Side chains at the interface of a minibinder and an N-acetyltransferase domain

Our target is a bacterial N-acetyltransferase domain-containing protein, possibly just one domain of it.

Target sequence: MSSNDIYIFKSERLGFRDWLESDIDKLASINTDPDVMKFFPATQSMERTKQFVRRMQDLLQERGFCYFAVEELDTKEFIGFIGLSIQSFESDFTPCVDIGWRLDIKKWYKGFATEGARRCIAYAFKDLKLKSINAIAPIVNAASVNVMQKIGMKEVKIFNHPLLESNEMLRECVLYEILDNQ

Starting minibinder, 91 residues: MSIEEEKEEAVAEAVRLLEETGDAKEAKRKAKHFAFAIGLALFQKLGKQRSKDNREEFKKYERMIIRELKERLEERGMEELAEFLRELLEQ

The predicted pose of the binder on its target:
């Protein structure tokens, strides 16, 4: 069964893997969709998309995690990313490992973000031996906050994101947390 | 269990998992990661500050765990992996 040799781990419907060169154009399409990018700063150029993919490849090689490239197992279709990264901006709660996602709009409302995020948390606690995971989103991003709540994370505080200071709509963010109780 | 006891248990588990890893390249990556994970957990409990020095403070905990893993791996005769960790401390 060769289909499992590219996946680091799987959920019921999703496979999580390293990034491929062929993913760049697909992620760039996702990054230019105004509905997908509604709660993210500025449009993402092809150049910024390539830089993001390189950073994720480097992180995976260095630490064994990243915002993973995600495929739907039934179709082998790349659908976006779900995974883990390190947040190092200056604050009283960083450095920390966060969980994040961004999916092709055609794959929304299928429970994929919730399914994938739960699986990434399990990977983080059981395989990576991390003790806590955070999630960060602008407070206005209700869909992402809903996913955070569904996967059992708890609100810690509201804060102004230092990297978004000039963006009044996005700078006010919520911090969520889930702890490994074991 | 005290924070020190939790650290010792995490280090011991990391050593066991590293012993079970057959591929040398994979073991090196895991060792770096376990030092990160254990160091981060300690930093969050003991060293986290309300100041801009958190990144440097975290590095102190990560390096402490690298050193402890190196010593345990030397005791276990895992010399290649221990030498890799020693080299990380030299950077």
């Amino acid at each position: 069964m060769s289909s499992n040799d590219i996946y680091i781990f799987k959920s019921e419907r999703l496979g999580f893997r390293d990034w491929l060169e062929s993913d760049i154009d697909k992620l760039a399409s996702i990054n230019t969709d105004p509905d997908v990018m509604k709660f993210f700063p500025a449009t993402q150029s092809m150049e910024r998309t390539k830089q993001f993919v390189r950073r994720m490849q480097d992180l995976l090689q260095e630490r064994g995690f990243c915002y993973f490239a995600v495929e739907e197992l039934d179709t082998k279709e790349f659908i976006g990313f779900i995974g883990l990264s390190i947040q190092s901006f200056e604050s009283d709660f960083t450095p920390c490992v966060d969980i994040g996602w961004r999916l092709d709009i055609k794959k929304w409302y299928k429970g994929f973000a919730t399914e994938g995020a739960r699986r990434c948390i399990a990977y983080a606690f059981k395989d990576l031996k991390l003790k806590s995971i955070n999630a960060i989103a602008p407070i206005v991003n209700a869909a992402s906050v809903n996913v955070m709540q569904k996967i059992g994370m708890k609100e810690v505080k509201i804060f102004n994101h230092p990297l978004l200071e000039s963006n009044e709509m996005l700078r006010e963010c919520v911090l969520y947390e889930i702890l490994d109780n074991q | 269990m005290s924070i020190e006891e939790e650290k010792e248990e995490a280090v011991a588990e990391a050593v066991r998992l590293l012993e079970e890893t057959g591929d040398a390249k994979e073991a090196k990556r895991k060792a770096k990661h376990f030092a990160f994970a254990i160091g981060l957990a300690l930093f969050q409990k003991l060293g986290k500050q309300r100041s801009k020095d958190n990144r440097e403070e975290f590095k102190k905990y990560e390096r402490m765990i690298i050193r402890e893993l190196k010593e345990r791996l030397e005791e276990r005769g895992m010399e290649e992996l221990a030498e890799f960790l020693r080299e990380l401390l030299e950077q």

The site includes target residues Q61 to F65, a loop running through S88, E90 and P95, strand residues I86, C96 and V97, and the stretch from D127 to S132. The binder meets it mainly with helices 2 and 3. All structures and binding effects here are computed, not measured. Each mutant is built on the running best, initially the starting design.

Is the A41T mutant worse at binding than the running best? Prediction: No, it is about equivalent. Alanine and threonine at this helix 2 position both rest against target K131. Binder R55 gains a hydrogen bond to the backbone of target S88, without evident benefit. A41 stays.

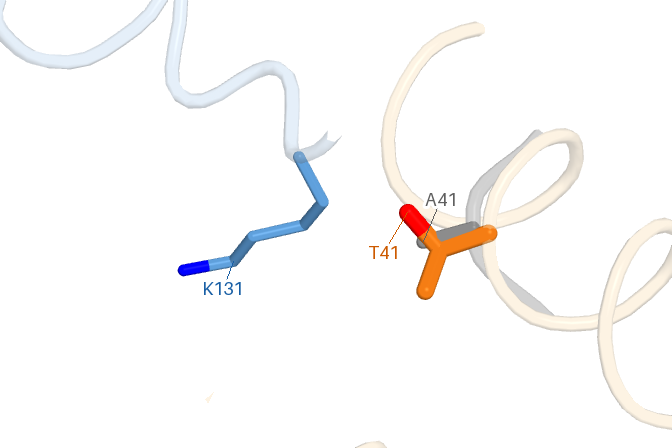
A41T beside target K131, with the old side chain gray, the new one orange and the target's residues blue. In every panel, a dashed line is a polar contact in that particular model; the text goes by what most predictions agree on, which may be fewer bonds.

What verdict would you give F34W/L40V? Prediction: Unfavourable; binding falls sharply. In helix 2, F34 grazes target D127 and K129, while L40 lies against target P95. The mutant cannot be placed reliably, so contacts cannot tell us which replacement is responsible. Neither is kept.

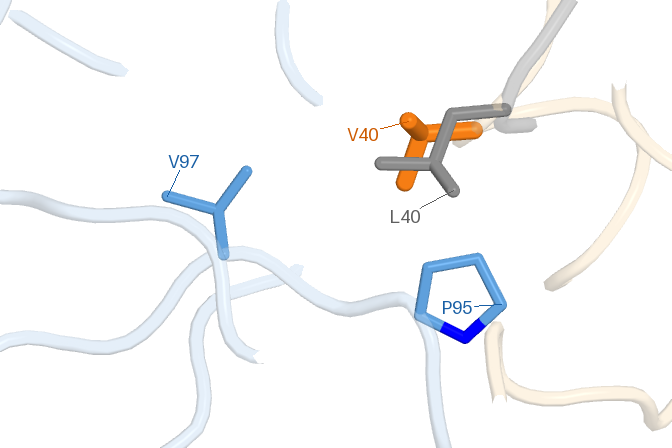
L40V overlaid on the earlier pose, with target P95 and V97.

Could R55Y boost affinity for the target? Prediction: Yes, it likely does. The helix 3 arginine only brushes target S88, whereas tyrosine settles against both S88 and P95. Aromatic rings pair well with proline, which may explain the gain. R55Y enters the running best.

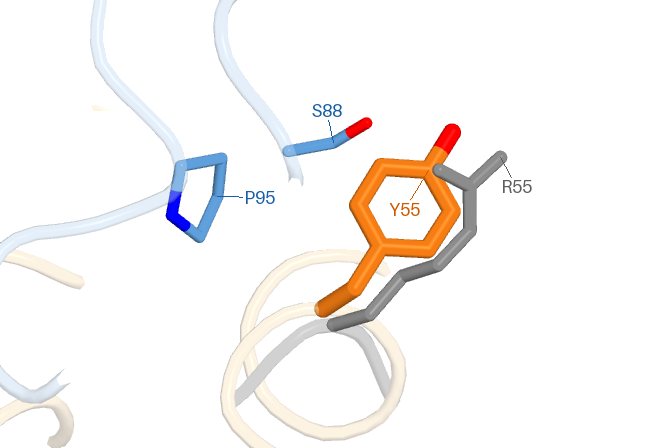
R55Y with target S88 and P95.

If we swap in R29Q, does the binder hold on any differently? Prediction: Yes, it holds on better. The helix 2 arginine leans on target Q61, while glutamine makes no lasting contact. Binder H33 gains packing and a backbone hydrogen bond at target G64, giving up target F65 and its bond to the L128 backbone. Binder F34 now rests on target K129, and the binder's K32 backbone loses its bond to target R63. The benefit may come from this resettling of the helix. R29Q is carried forward.

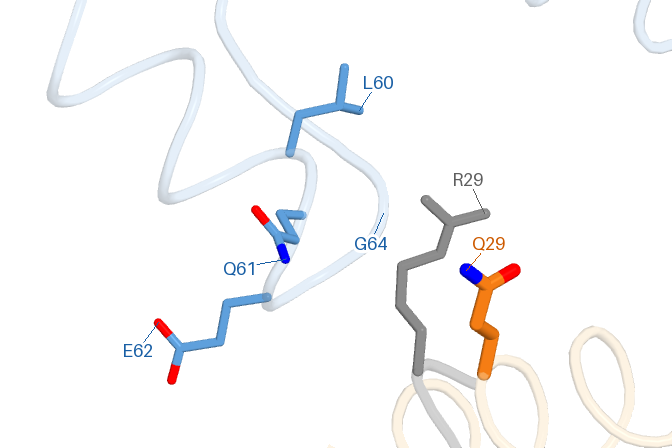
R29Q with target L60, Q61, E62 and G64.

Would you say A37F/N54W pushes affinity up or down? Prediction: Far down. A37 in helix 2 nestles against target K129 and L130, and N54 in helix 3 hydrogen-bonds to the target backbone at S91 and T94. Large rings could disturb either spot, but no dependable pose emerges to show how. Both are dropped.

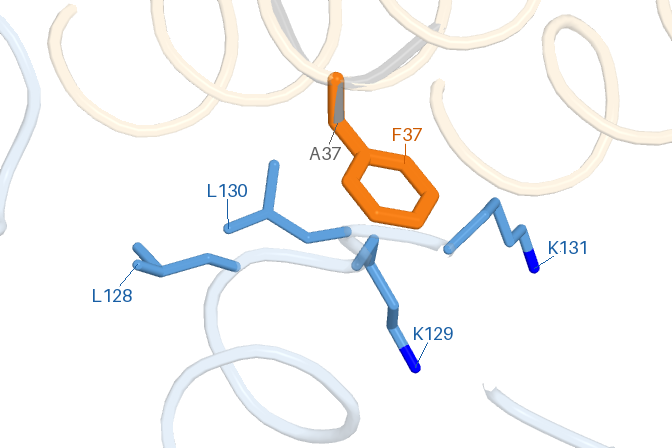
A37F overlaid on the earlier pose, with target L128, K129, L130 and K131.

A quick question: does Q44S/F58D improve binding? Prediction: No, it is much worse. In helix 2, serine loses glutamine's light touch on target P95, C96 and S132. In helix 3, aspartate scarcely reaches the P95 ring that F58 covers, and its charge probably suits that surface poorly. Binder A37, A41 and N54 also lose contacts with target K129, K131 and S91, respectively. The pair is discarded.

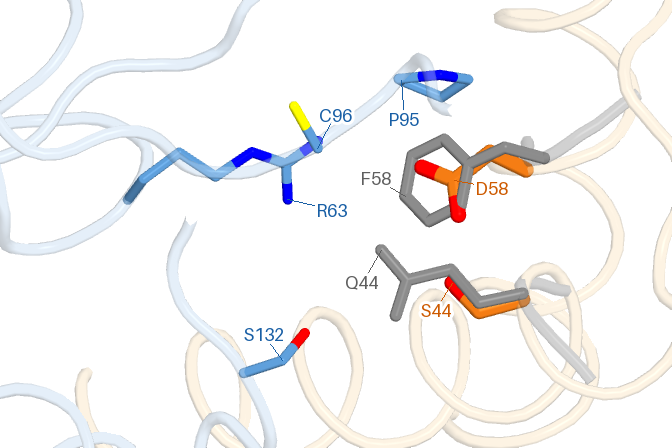
Q44S/F58D with target R63, P95, C96 and S132.

Is F36Y worse at binding than the running best? Prediction: Yes, far worse. F36 reaches from helix 2 into a largely hydrophobic patch formed by target R63, F65, I86, V97 and L130. The mutant has no trustworthy pose, but tyrosine adds only a hydroxyl, which presumably lacks room or a hydrogen-bond partner. F36 stays.

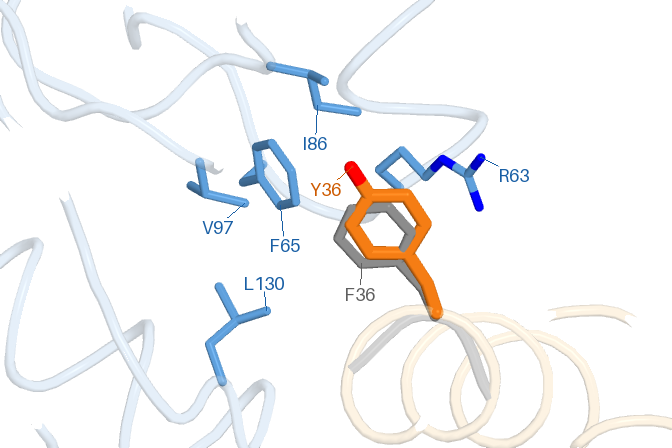
F36Y overlaid on the earlier pose, with target R63, F65, I86, V97 and L130.

What is your verdict on H33Y/F34Y? Prediction: Favourable; binding goes up. In helix 2, Y33 keeps histidine's packing against target R63, G64 and L128, without its hydrogen bonds to the backbone. Y34, like F34, lies on target K129. Binder Q44 gains a hydrogen bond to the backbone of target P95, which may help, though neither replacement can take sole credit. Both join the running best.

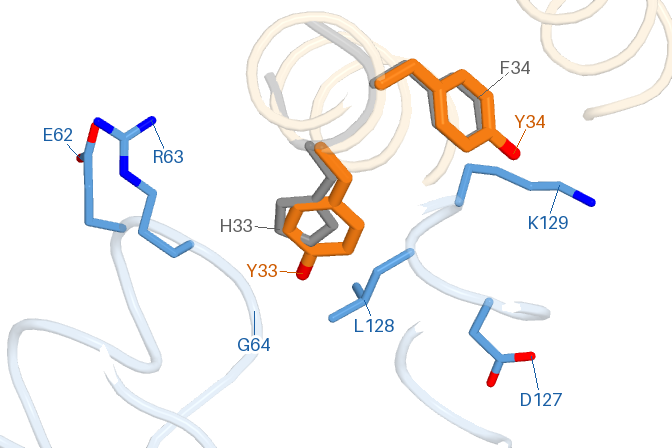
H33Y/F34Y with target E62, R63, G64, D127, L128 and K129.

Could Y33F boost affinity? Prediction: No, binding likely stays level. Either ring covers target R63, G64 and L128, suggesting that the hydroxyl contributes little here. Y33 remains.

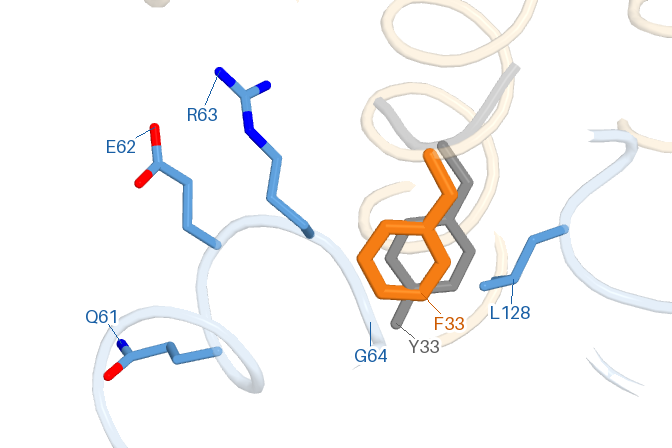
Y33F with target R63, G64 and L128.

If we swap in D53K/E62W, does the binder's hold change? Prediction: Yes, it loosens greatly. Lysine removes a likely repulsion between binder loop residue D53 and target E90, but finds no steady partner. In binder helix 3, E62W trades a salt bridge with target R63 for packing alone. That lost charge pair may be the cost, despite a new hydrogen bond from binder Q44 to target S132. Neither replacement is kept.

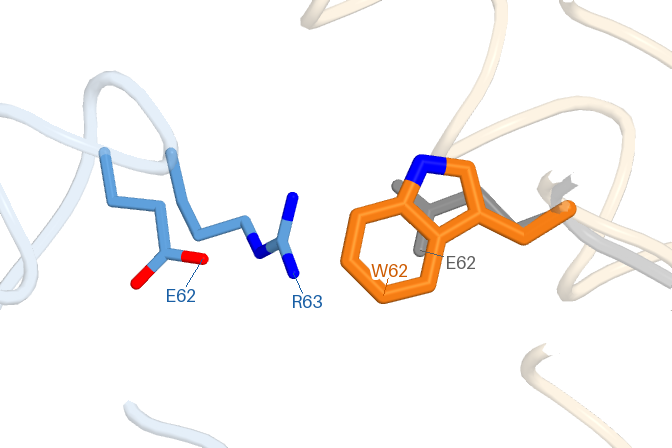
Binder E62W with the target's own E62 and R63.

In your opinion, does A37L move affinity up or down? Prediction: Down, by a lot. Leucine still touches target K129 and L130, but binder Y33, Y34 and F36 lose their packing with target G64, K129 and V97, respectively. Y33 does gain a bond to the backbone of target L128. The extra bulk seems to lever helix 2 out of place, and A37 stays.

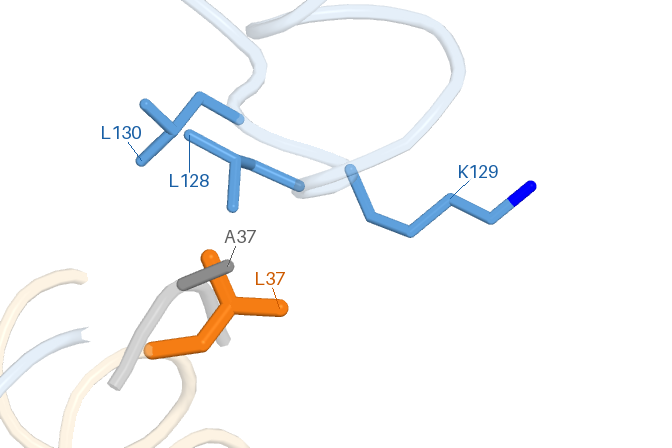
A37L with target L128, K129 and L130.

Does E13D/N54L make the binder bind better? Prediction: No, it binds far worse. E13 in helix 1 only skims target K129. N54 bonds through its own backbone to target E90, and through its side chain to the S91 and T94 backbone. Leucine cannot supply those side-chain bonds, a possible cause, although the mutant's placement is uncertain. Both are set aside.

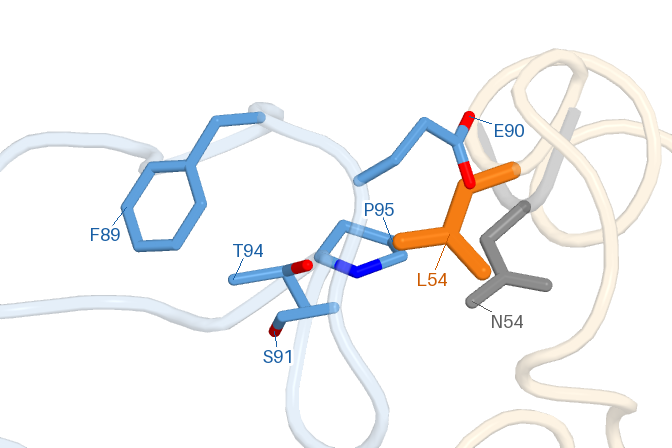
N54L overlaid on the earlier pose, with target E90, S91, T94 and P95.

Is K32N/K52R worse at binding than the running best? Prediction: Yes, it is worse. In helix 2, K32N exchanges a salt bridge with target E62 for a hydrogen bond to its backbone. In the binder loop, K52R makes fuller contact with target E90. Binder Q44 loses its bond to target P95, and the losses apparently outweigh the gains. Both lysines stay.

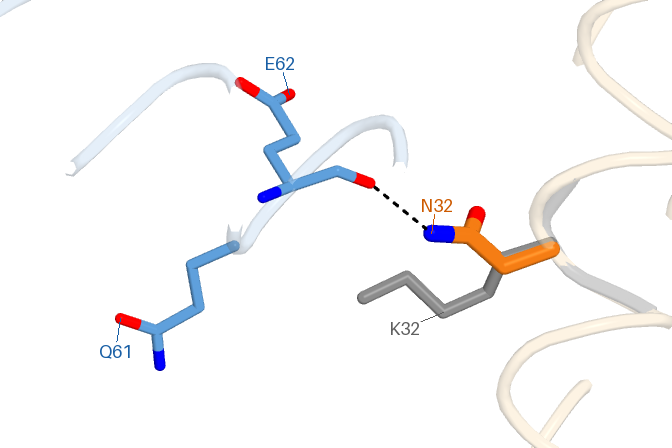
K32N with target Q61 and E62.

How would you judge Y33R? Prediction: Neutral; binding is about flat. Arginine gives up target R63 but still lies against G64 and L128, perhaps using its long hydrocarbon stem in place of the ring. Y33 is retained.

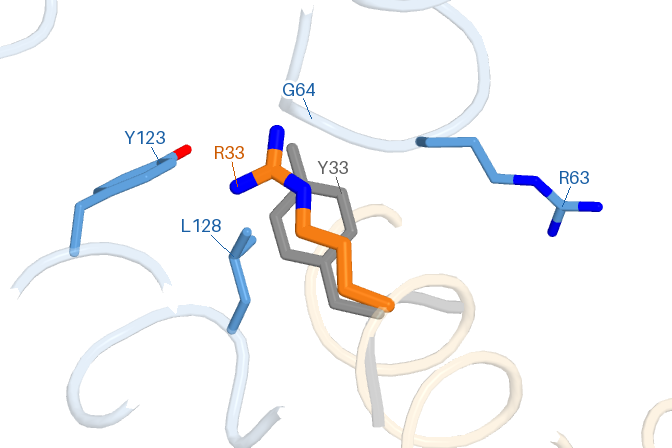
Y33R with target R63, G64, Y123 and L128.

Could E13D alone boost affinity? Prediction: No, it likely stays level. The shorter acid loses only a marginal contact with target K129. This points to N54L as the main liability in E13D/N54L. The running best keeps E13.

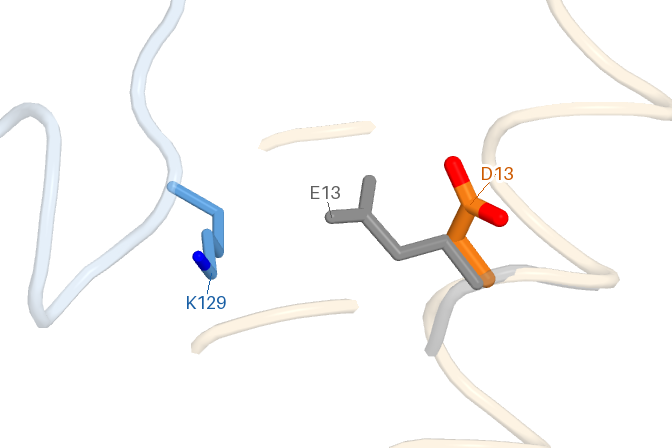
E13D with target K129.

With E13W/A37W swapped in, does the binder hold on differently? Prediction: Yes, its hold is much weaker. E13 is peripheral, whereas A37 sits close against target K129 and L130. No reliable pose is found, but crowding at position 37 would agree with A37L. Both replacements are dropped.

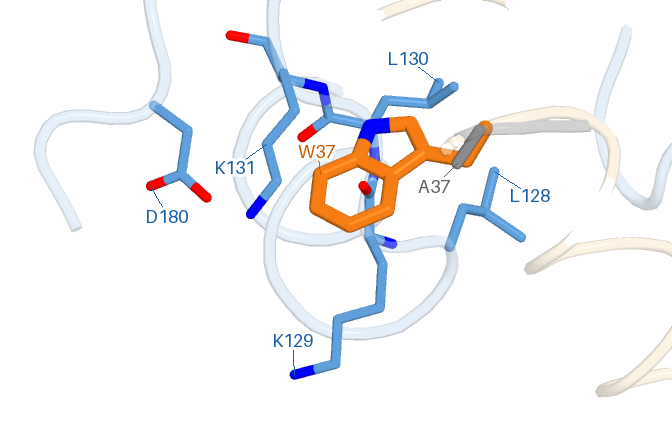
A37W overlaid on the earlier pose, with target L128, K129, L130, K131 and D180.

Which way do you think L40F pushes affinity? Prediction: Down. Phenylalanine extends leucine's contact with target P95 to C96 and V97, and binder N54 now touches P95 too. However, binder F58 comes off P95, Q44 loses its bond there, and Y55 leaves target S88. The ring seems to gain ground at its neighbours' expense. L40 stays.

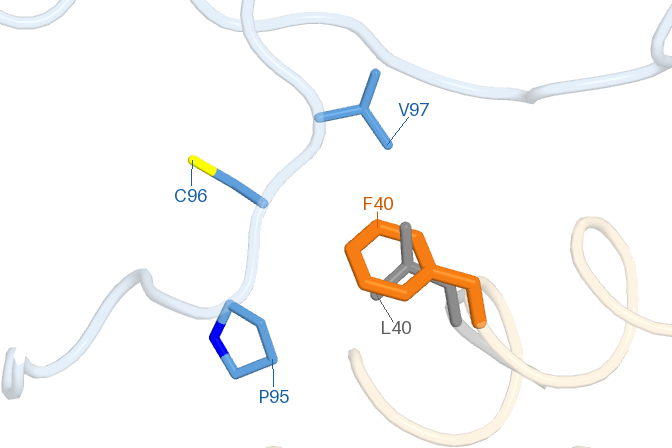
L40F with target P95, C96 and V97.

Briefly, does N54R improve binding? Prediction: No, it stays about the same. Arginine preserves the hydrogen bonds to the target backbone at S91 and T94, and adds bonding and packing at D92. This may be offset by losing the bond to target E90, along with binder Q44's bond to target P95 and binder Y55's contact with target S88. N54 remains.

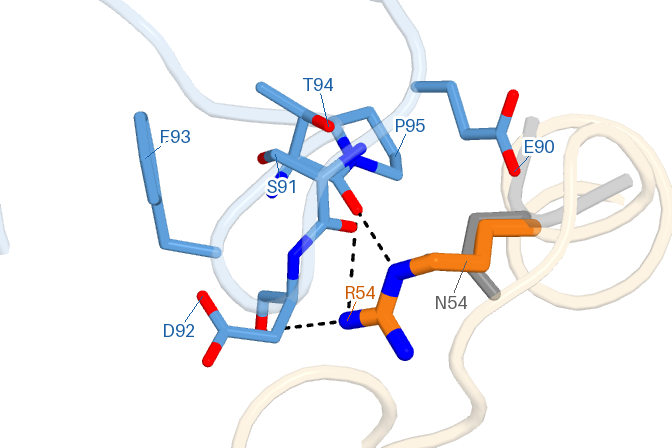
N54R with target E90, S91, D92, T94 and P95.

The best design overall is R29Q/H33Y/F34Y/R55Y, predicted to bind far better than the start, with a confidently modelled interface.

Final sequence: MSIEEEKEEAVAEAVRLLEETGDAKEAKQKAKYYAFAIGLALFQKLGKQRSKDNYEEFKKYERMIIRELKERLEERGMEELAEFLRELLEQ

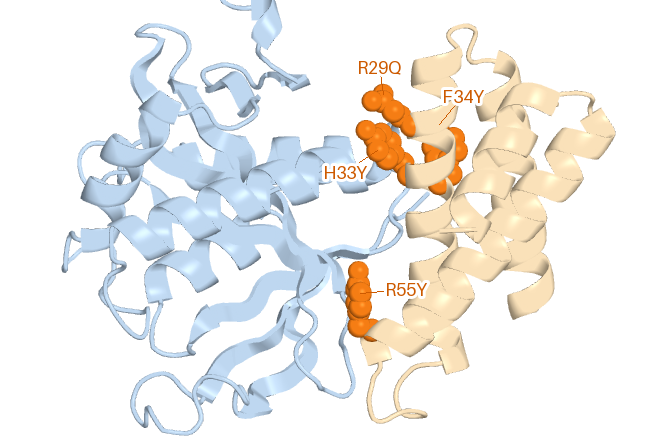
The whole final complex, target pale blue and binder pale orange, with the R29Q/H33Y/F34Y/R55Y side chains as orange spheres.

So what does this target want? Along binder helix 2, the predictions favour phenylalanine at 36 for the hydrophobic patch and a small alanine at 37 against target K129 and L130. Glutamine is preferred to arginine at 29, probably indirectly. Tyrosines at 33 and 34 help as a pair, although 33 also accepts phenylalanine or arginine. Around target P95, the favoured arrangement is binder leucine at 40 with aromatic rings at 55 and 58, while 54 appears to need a hydrogen-bond donor, asparagine or arginine, for the target loop's backbone.

The predictions also lean towards keeping the salt bridges from binder K32 to target E62 and from binder E62 to target R63, though each is changed only alongside another replacement. They argue against a hydroxyl at 36, extra bulk at 37, and a ring at 40 that displaces the contacts around it.